The target is a heme-degrading domain-containing protein from Rhizobium.

Target sequence: MGDEGDGMTIDEQIAVLETELLEIQLPHFDAGVAWRIGAFIHERADTAGKRIACEISRPGQQLFYFAMPGIAPDSEAWIRRKRNVVERFHKSSLLMKLLADKQERPLLERYALAPGDYCASGGGVPIVVKGSGCLGAVTVSGLTQFDDHALGVEALRNVLSTL

Starting nanobody (VHH), numbered sequentially along the chain: QVQLVESGGGLVQTGDSLRLSCAASGRTDRIYGMGWFRQAPGKERELVAAIDKNSRQTYYADFAKGRFTISRDNAKNMLYLRMSSLKPEDTAVYYCAAAPNLLLMQRQESVEYWGQGTQVTVSS

Predicted starting complex, target first:
Amino acid sequence: MGDEGDGMTIDEQIAVLETELLEIQLPHFDAGVAWRIGAFIHERADTAGKRIACEISRPGQQLFYFAMPGIAPDSEAWIRRKRNVVERFHKSSLLMKLLADKQERPLLERYALAPGDYCASGGGVPIVVKGSGCLGAVTVSGLTQFDDHALGVEALRNVLSTL
Amino acid sequence: QVQLVESGGGLVQTGDSLRLSCAASGRTDRIYGMGWFRQAPGKERELVAAIDKNSRQTYYADFAKGRFTISRDNAKNMLYLRMSSLKPEDTAVYYCAAAPNLLLMQRQESVEYWGQGTQVTVSS
Repeated sequence: MGDEGDGMTIDEQIAVLETELLEIQLPHFDAGVAWRIGAFIHERADTAGKRIACEISRPGQQLFYFAMPGIAPDSEAWIRRKRNVVERFHKSSLLMKLLADKQERPLLERYALAPGDYCASGGGVPIVVKGSGCLGAVTVSGLTQFDDHALGVEALRNVLSTL
Repeated sequence: QVQLVESGGGLVQTGDSLRLSCAASGRTDRIYGMGWFRQAPGKERELVAAIDKNSRQTYYADFAKGRFTISRDNAKNMLYLRMSSLKPEDTAVYYCAAAPNLLLMQRQESVEYWGQGTQVTVSS
């Protein structure tokens, strides 16, 4: 209810997410980088007392996965559906959700997407490599869509600072 | 792991200007969103302004637009709020706040770190 009443307008939120996409450009991505992303997310969530499931992937291949104790098996379905949005659009699942909200038309309806395979909820974040585009995804499930998204972004920024 | 310490509050008159400062220390490398909240007696804490680490994207609440300016010195780990044309309704405790990104600053419950607050009182 009342998008403008929650602080930032939808246009302001979209601008933040578009800036993240442009700023976060890795020099390279491989299984070693995937491990570092996943390990960071696990440590951050564990230290904060939060319970999540997390995947780092490239199309057709899961490179790193964990589910913390107490997370429901259904989280795997949420991860897959969020990842599929990233792979389809090369944008975060949160950005796609907000773009759809701005246009007042559900994402799945606008693009004729199967509900079993896609969802318009934050937590999937593209892994963009400078000069190559989107080569994979960081996908988090278990918190709010904003918190799931933020963990993925934080991890990518952390890894970028060390590469 | 991150500590935030505000300063610069005080008693001023309507129309005056005031600059608040917030010194951040600790593991600040992952803190991309910083900002100011305020809380008047008997009211909920509300976002005043926020700023991103790199892009310098800013957010201002409607009451702050045109009167308040947020800025950030990443080298010194300092956050500032310059408040001008102050009004009695600006009287509140002002809190420095930090989160992993700017979007999380929208909701006080998503803020990860808080300062202890500094009192600003604007007399008629």

All structures and binding outcomes here are predictions from a modelled interface, not measurements.

The first design combines Q57->S in CDR2 with N101->D and V111->L in CDR3. In the starting nanobody, Q57 rests on target V16 and hydrogen-bonds to T19, N101 hydrogen-bonds to target E20, and V111 has no consistent partner. The design scores far below the starting sequence, which remains the parent sequence. The mutant cannot be placed reliably on the target. An aspartate facing E20 would plausibly be repelled, but that effect cannot be separated from the other two mutations.

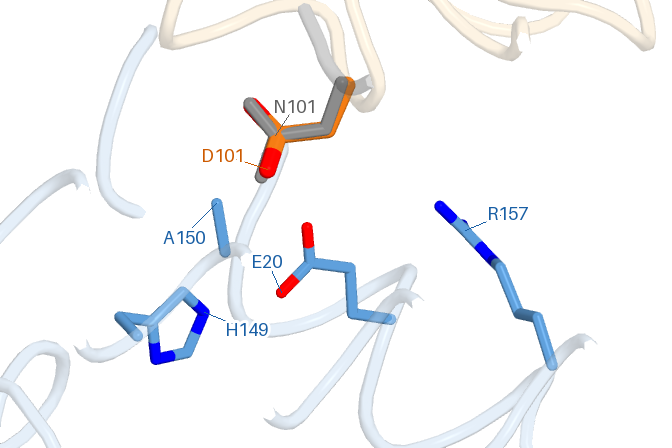
N101->D is overlaid on the earlier pose near target E20, H149, A150 and R157, with the old side chain in gray, the new one in orange and target residues in blue. The close-ups each come from a single predicted structure, whose polar contacts are dashed; a bond that most other predictions lack is treated as absent in the text.

The next design makes S55->D, N101->D and L103->N. Binder S55 only grazes target T19 and E23, N101 bonds to target E20, and L103 lies against target M8, Q13, V16 and L17. Together these mutations are predicted to diminish binding greatly. Again no dependable pose emerges. Two acids are added near target glutamates and a well-packed leucine turns polar, and any of these changes could be responsible.

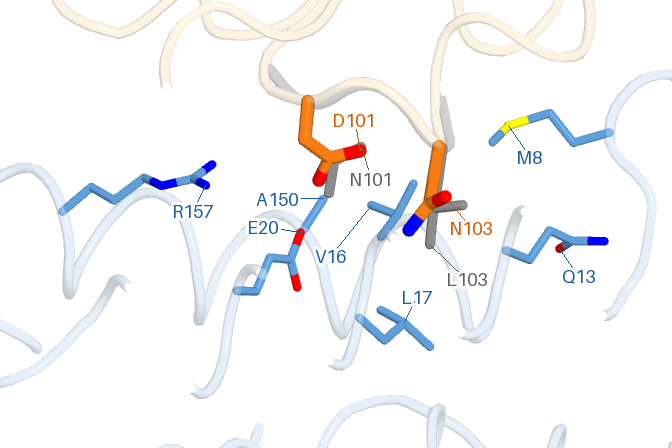
L103->N and N101->D are overlaid on the earlier pose, with target M8, Q13, V16, L17 and E20.

D52->S replaces a CDR2 aspartate that sits close to another negative charge, target E23. The modelled interaction gets stronger, and this design becomes the parent sequence. S52 makes no lasting contact of its own, so the gain probably comes from relieving repulsion. Elsewhere, binder R30 moves its salt bridge from target E154 to E43, while binder Q57 and N101 settle against target T19 and A150, respectively.

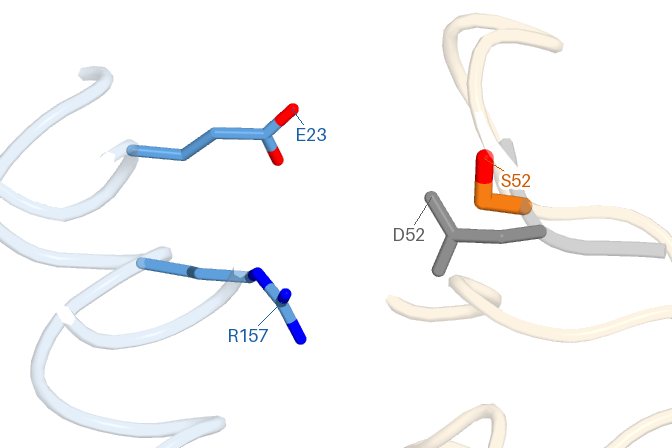
D52->S is shown with target E23 and R157.

Q106->N shortens a CDR3 side chain that touches target M8 and Q13 and hydrogen-bonds to Q13. This mutation is predicted to boost binding and is carried forward alongside S52. N106 stays against M8 and now bonds to its backbone, giving up Q13. The shorter amide seems better placed to meet the main chain of this target loop.

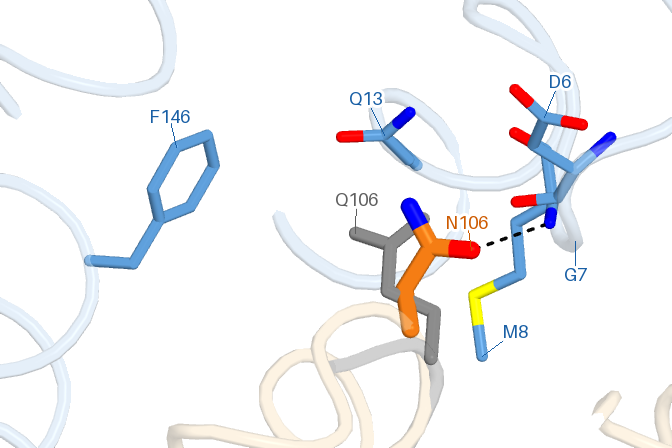
Q106->N is shown with target D6, G7, M8, Q13 and F146.

In CDR1, Y32->R replaces a tyrosine that lies against target R157 and hydrogen-bonds to it. The design scores far below the parent sequence. The nanobody shifts its pose, leaving R32 with only a glancing contact to target F146, and binder R30 loses target E43 and R44. A likely cause is that the aromatic surface beside R157 has become a repelling positive charge.

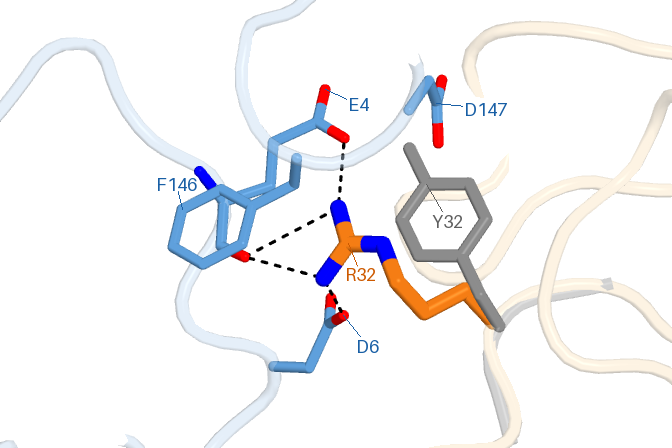
Y32->R is shown with the old binder overlaid on the new pose, alongside target E4, D6, F146 and D147.

Y32->F removes only the hydroxyl from the same tyrosine beside target R157. Predicted binding is essentially unchanged, and the parent sequence keeps Y32. F32 still leans on R157, though the hydrogen bond goes, as does the salt bridge from binder R30 to target E43. Taken with the arginine result, this suggests that the ring matters more than the hydroxyl.

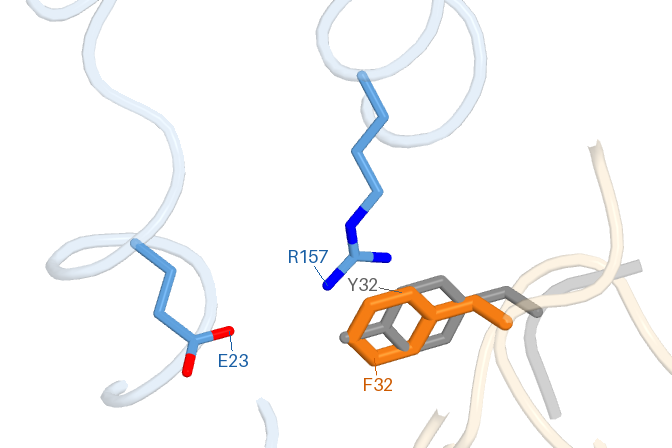
Y32->F is shown with target E23 and R157.

Three CDR3 mutations come together in P100->S, L104->D and S110->D. Binder P100 touches target E154, L104 covers target F146 and A150, and S110 hydrogen-bonds to target D147. The modelled interaction gets much weaker. In a shifted pose, S100 has no regular partner, D104 forms a salt bridge with target K97, and D110 meets target W78. The hydrogen bonds to target E20 and R157 are lost. Placing one acid on a hydrophobic patch and another beside D147 could both disfavor the original pose, although no mutation is tested alone.

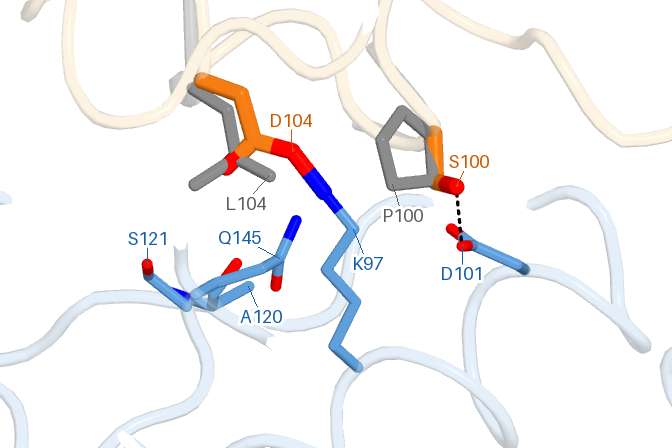
L104->D and P100->S are shown with the old binder overlaid on the new pose, alongside target K97, D101, A120, S121 and Q145.

N101->K changes the CDR3 asparagine that bonds to target E20 and rests on A150. It is predicted to diminish binding sharply. The model finds no reliable pose, even though a lysine might be expected to pair with E20. The long, charged side chain may not fit between the target helices here, but there are no contacts to confirm this.

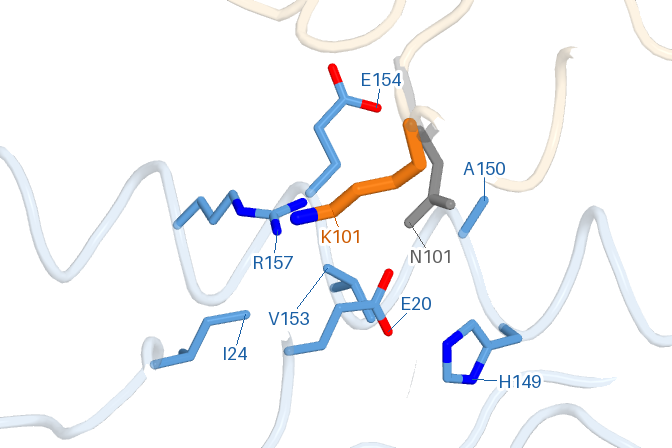
N101->K is overlaid on the earlier pose, among target E20, H149, A150, V153, E154 and R157.

Y59->R replaces a CDR2 tyrosine lying across target M8 and E12. The result scores far below the parent sequence. R59 reaches both residues and adds a hydrogen bond to the E12 backbone, so its own contacts do not explain the drop. Other contacts rearrange: binder Q57 and L103 gain target V16, but L103 leaves target F146 and binder R30 leaves target E43 and R44.

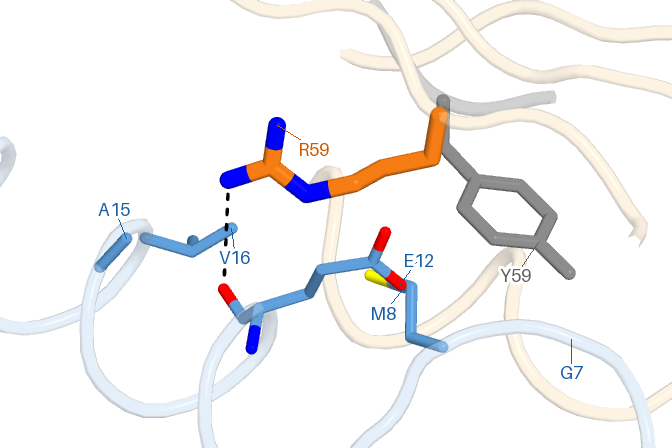
Y59->R is shown with target G7, M8, E12, A15 and V16.

L103->M alters the CDR3 leucine that now sits against target Q13, L17 and F146. The design scores level with the parent sequence, so leucine stays. M103 keeps those partners and also reaches target V16, while binder S110 loses its hydrogen bond to target D147. This site appears to accept either hydrophobic side chain.

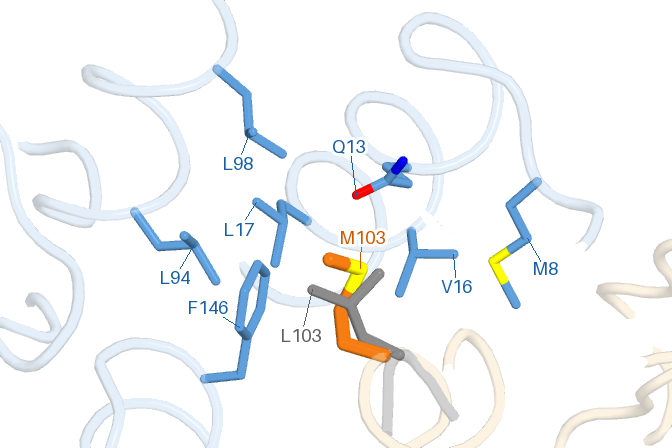
L103->M is shown among target M8, Q13, V16, L17, L94 and F146.

R30->H replaces a CDR1 arginine that forms a salt bridge with target E43 but also presses against the positively charged target R44. The modelled interaction holds about steady, and the mutation is not kept. H30 touches target E154 instead, and binder Y32 loses its hydrogen bond to target R157. Removing an attraction and a repulsion together may roughly cancel out.

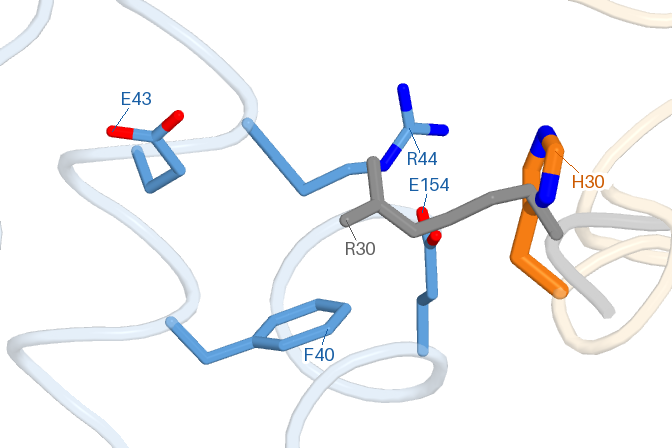
R30->H is shown with target F40, E43, R44 and E154.

Y59->K returns to the CDR2 tyrosine on target M8 and E12. The mutation is predicted to diminish binding. K59 keeps both contacts, forms a salt bridge with E12 and bonds to the backbone of target G7, yet CDR1 loses its contacts with target E43 and R44 and its hydrogen bond to R157. Both lysine and arginine fall short despite new polar bonds, which suggests that the flat ring suits this surface better than a flexible cation.

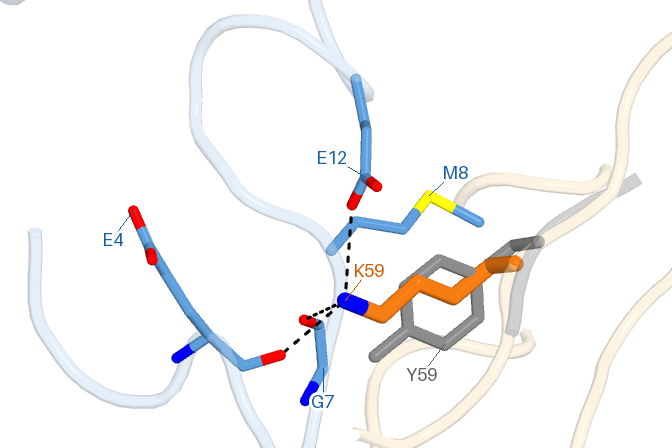
Y59->K is shown with target E4, G7, M8 and E12.

R56->G removes a CDR2 side chain that only brushes target E23. The modelled interaction gets weaker. G56 has no stable contact, binder R30 trades target E43 and R44 for E154, and binder Y32 loses its bond to target R157. So faint an original contact hardly explains the loss, and glycine may instead make the loop too flexible.

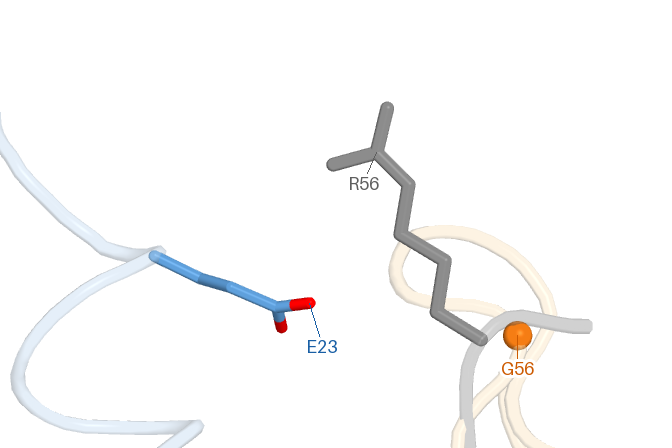
R56->G is shown with target E23.

Another design combines G33->A in CDR1 with N101->H and R107->H in CDR3. Binder G33 has no regular target partner, N101 bonds to target E20 and touches A150, and R107 rests on target F146. The design scores above the parent sequence and replaces it, carrying all three mutations forward. H101 keeps the E20 hydrogen bond while spreading over target H149, A150 and V153. A33 still makes no steady contact, and H107 stays on F146. Nearby, binder L103 moves from target F146 to V16, and N106 gains target G7. A ring that both bonds and packs at position 101 is a plausible explanation, but the credit belongs to the set.

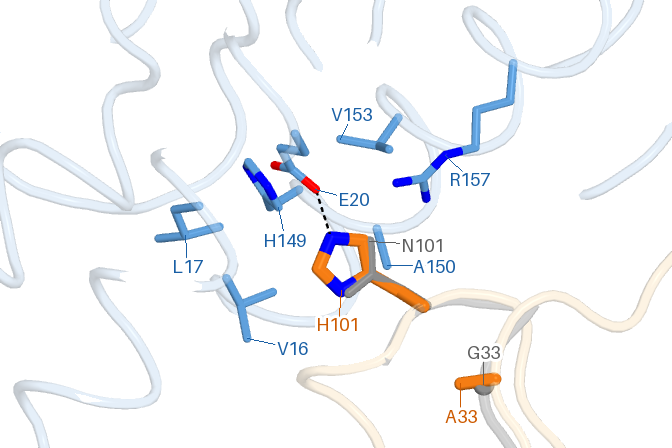
N101->H and G33->A are shown with target V16, L17, E20, H149, A150 and V153.

P100->K replaces the CDR3 proline that touches target E154. Predicted binding stays about the same, and proline is retained. K100 forms a salt bridge with E154 and lies along target A150 and L151, but it also comes close to target R44. That repulsion, or the loss of proline's rigidity, may offset the new contacts.

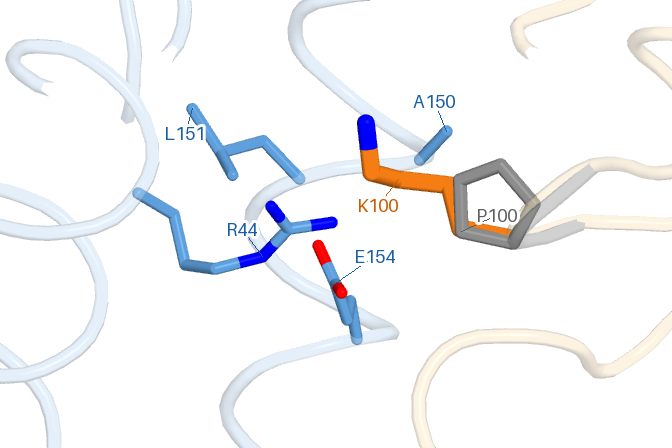
P100->K is shown with target R44, A150, L151 and E154.

R56->D reverses the charge of the CDR2 arginine, which in the current parent sequence forms a salt bridge with target E23. The design scores on a par with the parent sequence and is not adopted. D56 sits near the like-charged E23, and binder Q57 loses its hydrogen bond to target T19, so the contacts do not explain the tolerance. Since glycine scores lower in an earlier background, having a side chain here may matter more than its charge.

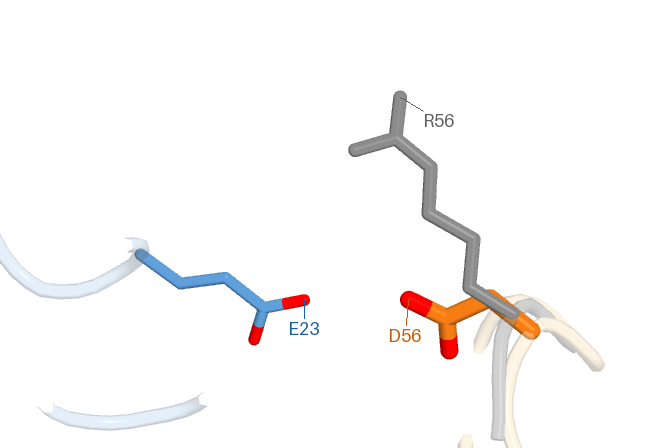
R56->D is shown with target E23.

The best design overall carries G33->A, D52->S, N101->H, Q106->N and R107->H. It scores far above the starting nanobody, and its interface is modelled with confidence.

Final sequence: QVQLVESGGGLVQTGDSLRLSCAASGRTDRIYAMGWFRQAPGKERELVAAISKNSRQTYYADFAKGRFTISRDNAKNMLYLRMSSLKPEDTAVYYCAAAPHLLLMNHQESVEYWGQGTQVTVSS

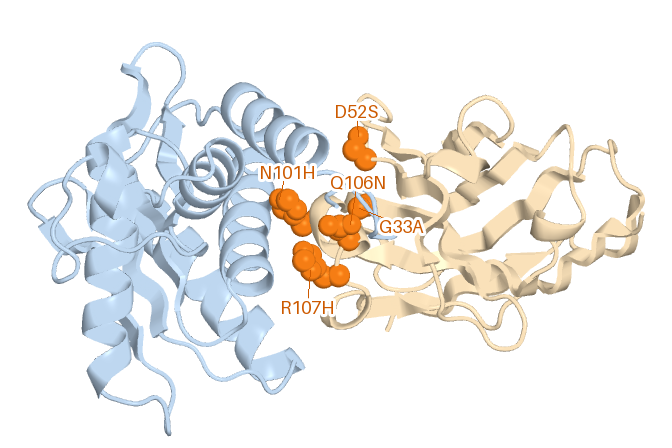
The final complex is shown with the target in pale blue, the binder in pale orange and the side chains that differ from the start as orange spheres.

The predictions favor a binder whose CDR3 lays hydrophobic side chains across the target's helices and the M8 loop. Binder L102, L103 and L104 cover target M8, Q13, V16, L17, F146 and A150, with methionine an acceptable substitute at 103. Beside this core, the models prefer a short amide at binder position 106 to reach the M8 backbone, and asparagine or histidine at 101 to bond with target E20. Aromatic rings suit the flanks, with tyrosine or phenylalanine at binder position 32 against target R157 and tyrosine at 59 against target M8 and E12. Neutral serine is favored over aspartate at 52, near target E23. Binder Q57, S110 and E112 add polar links to target T19, D147 and R44, respectively, though none is tested alone.

The predictions argue against positive side chains at binder positions 32 and 59, lysine at 101 and glycine at 56. They also disfavor acids at 101, 104 and 110 and a polar residue at 103, though that evidence comes only from combined mutations. Salt bridges made or broken at positions 30, 56 and 100 can leave predicted binding about level, so preserving the hydrophobic core and its aromatic flanks looks more valuable than adding charge pairs around them.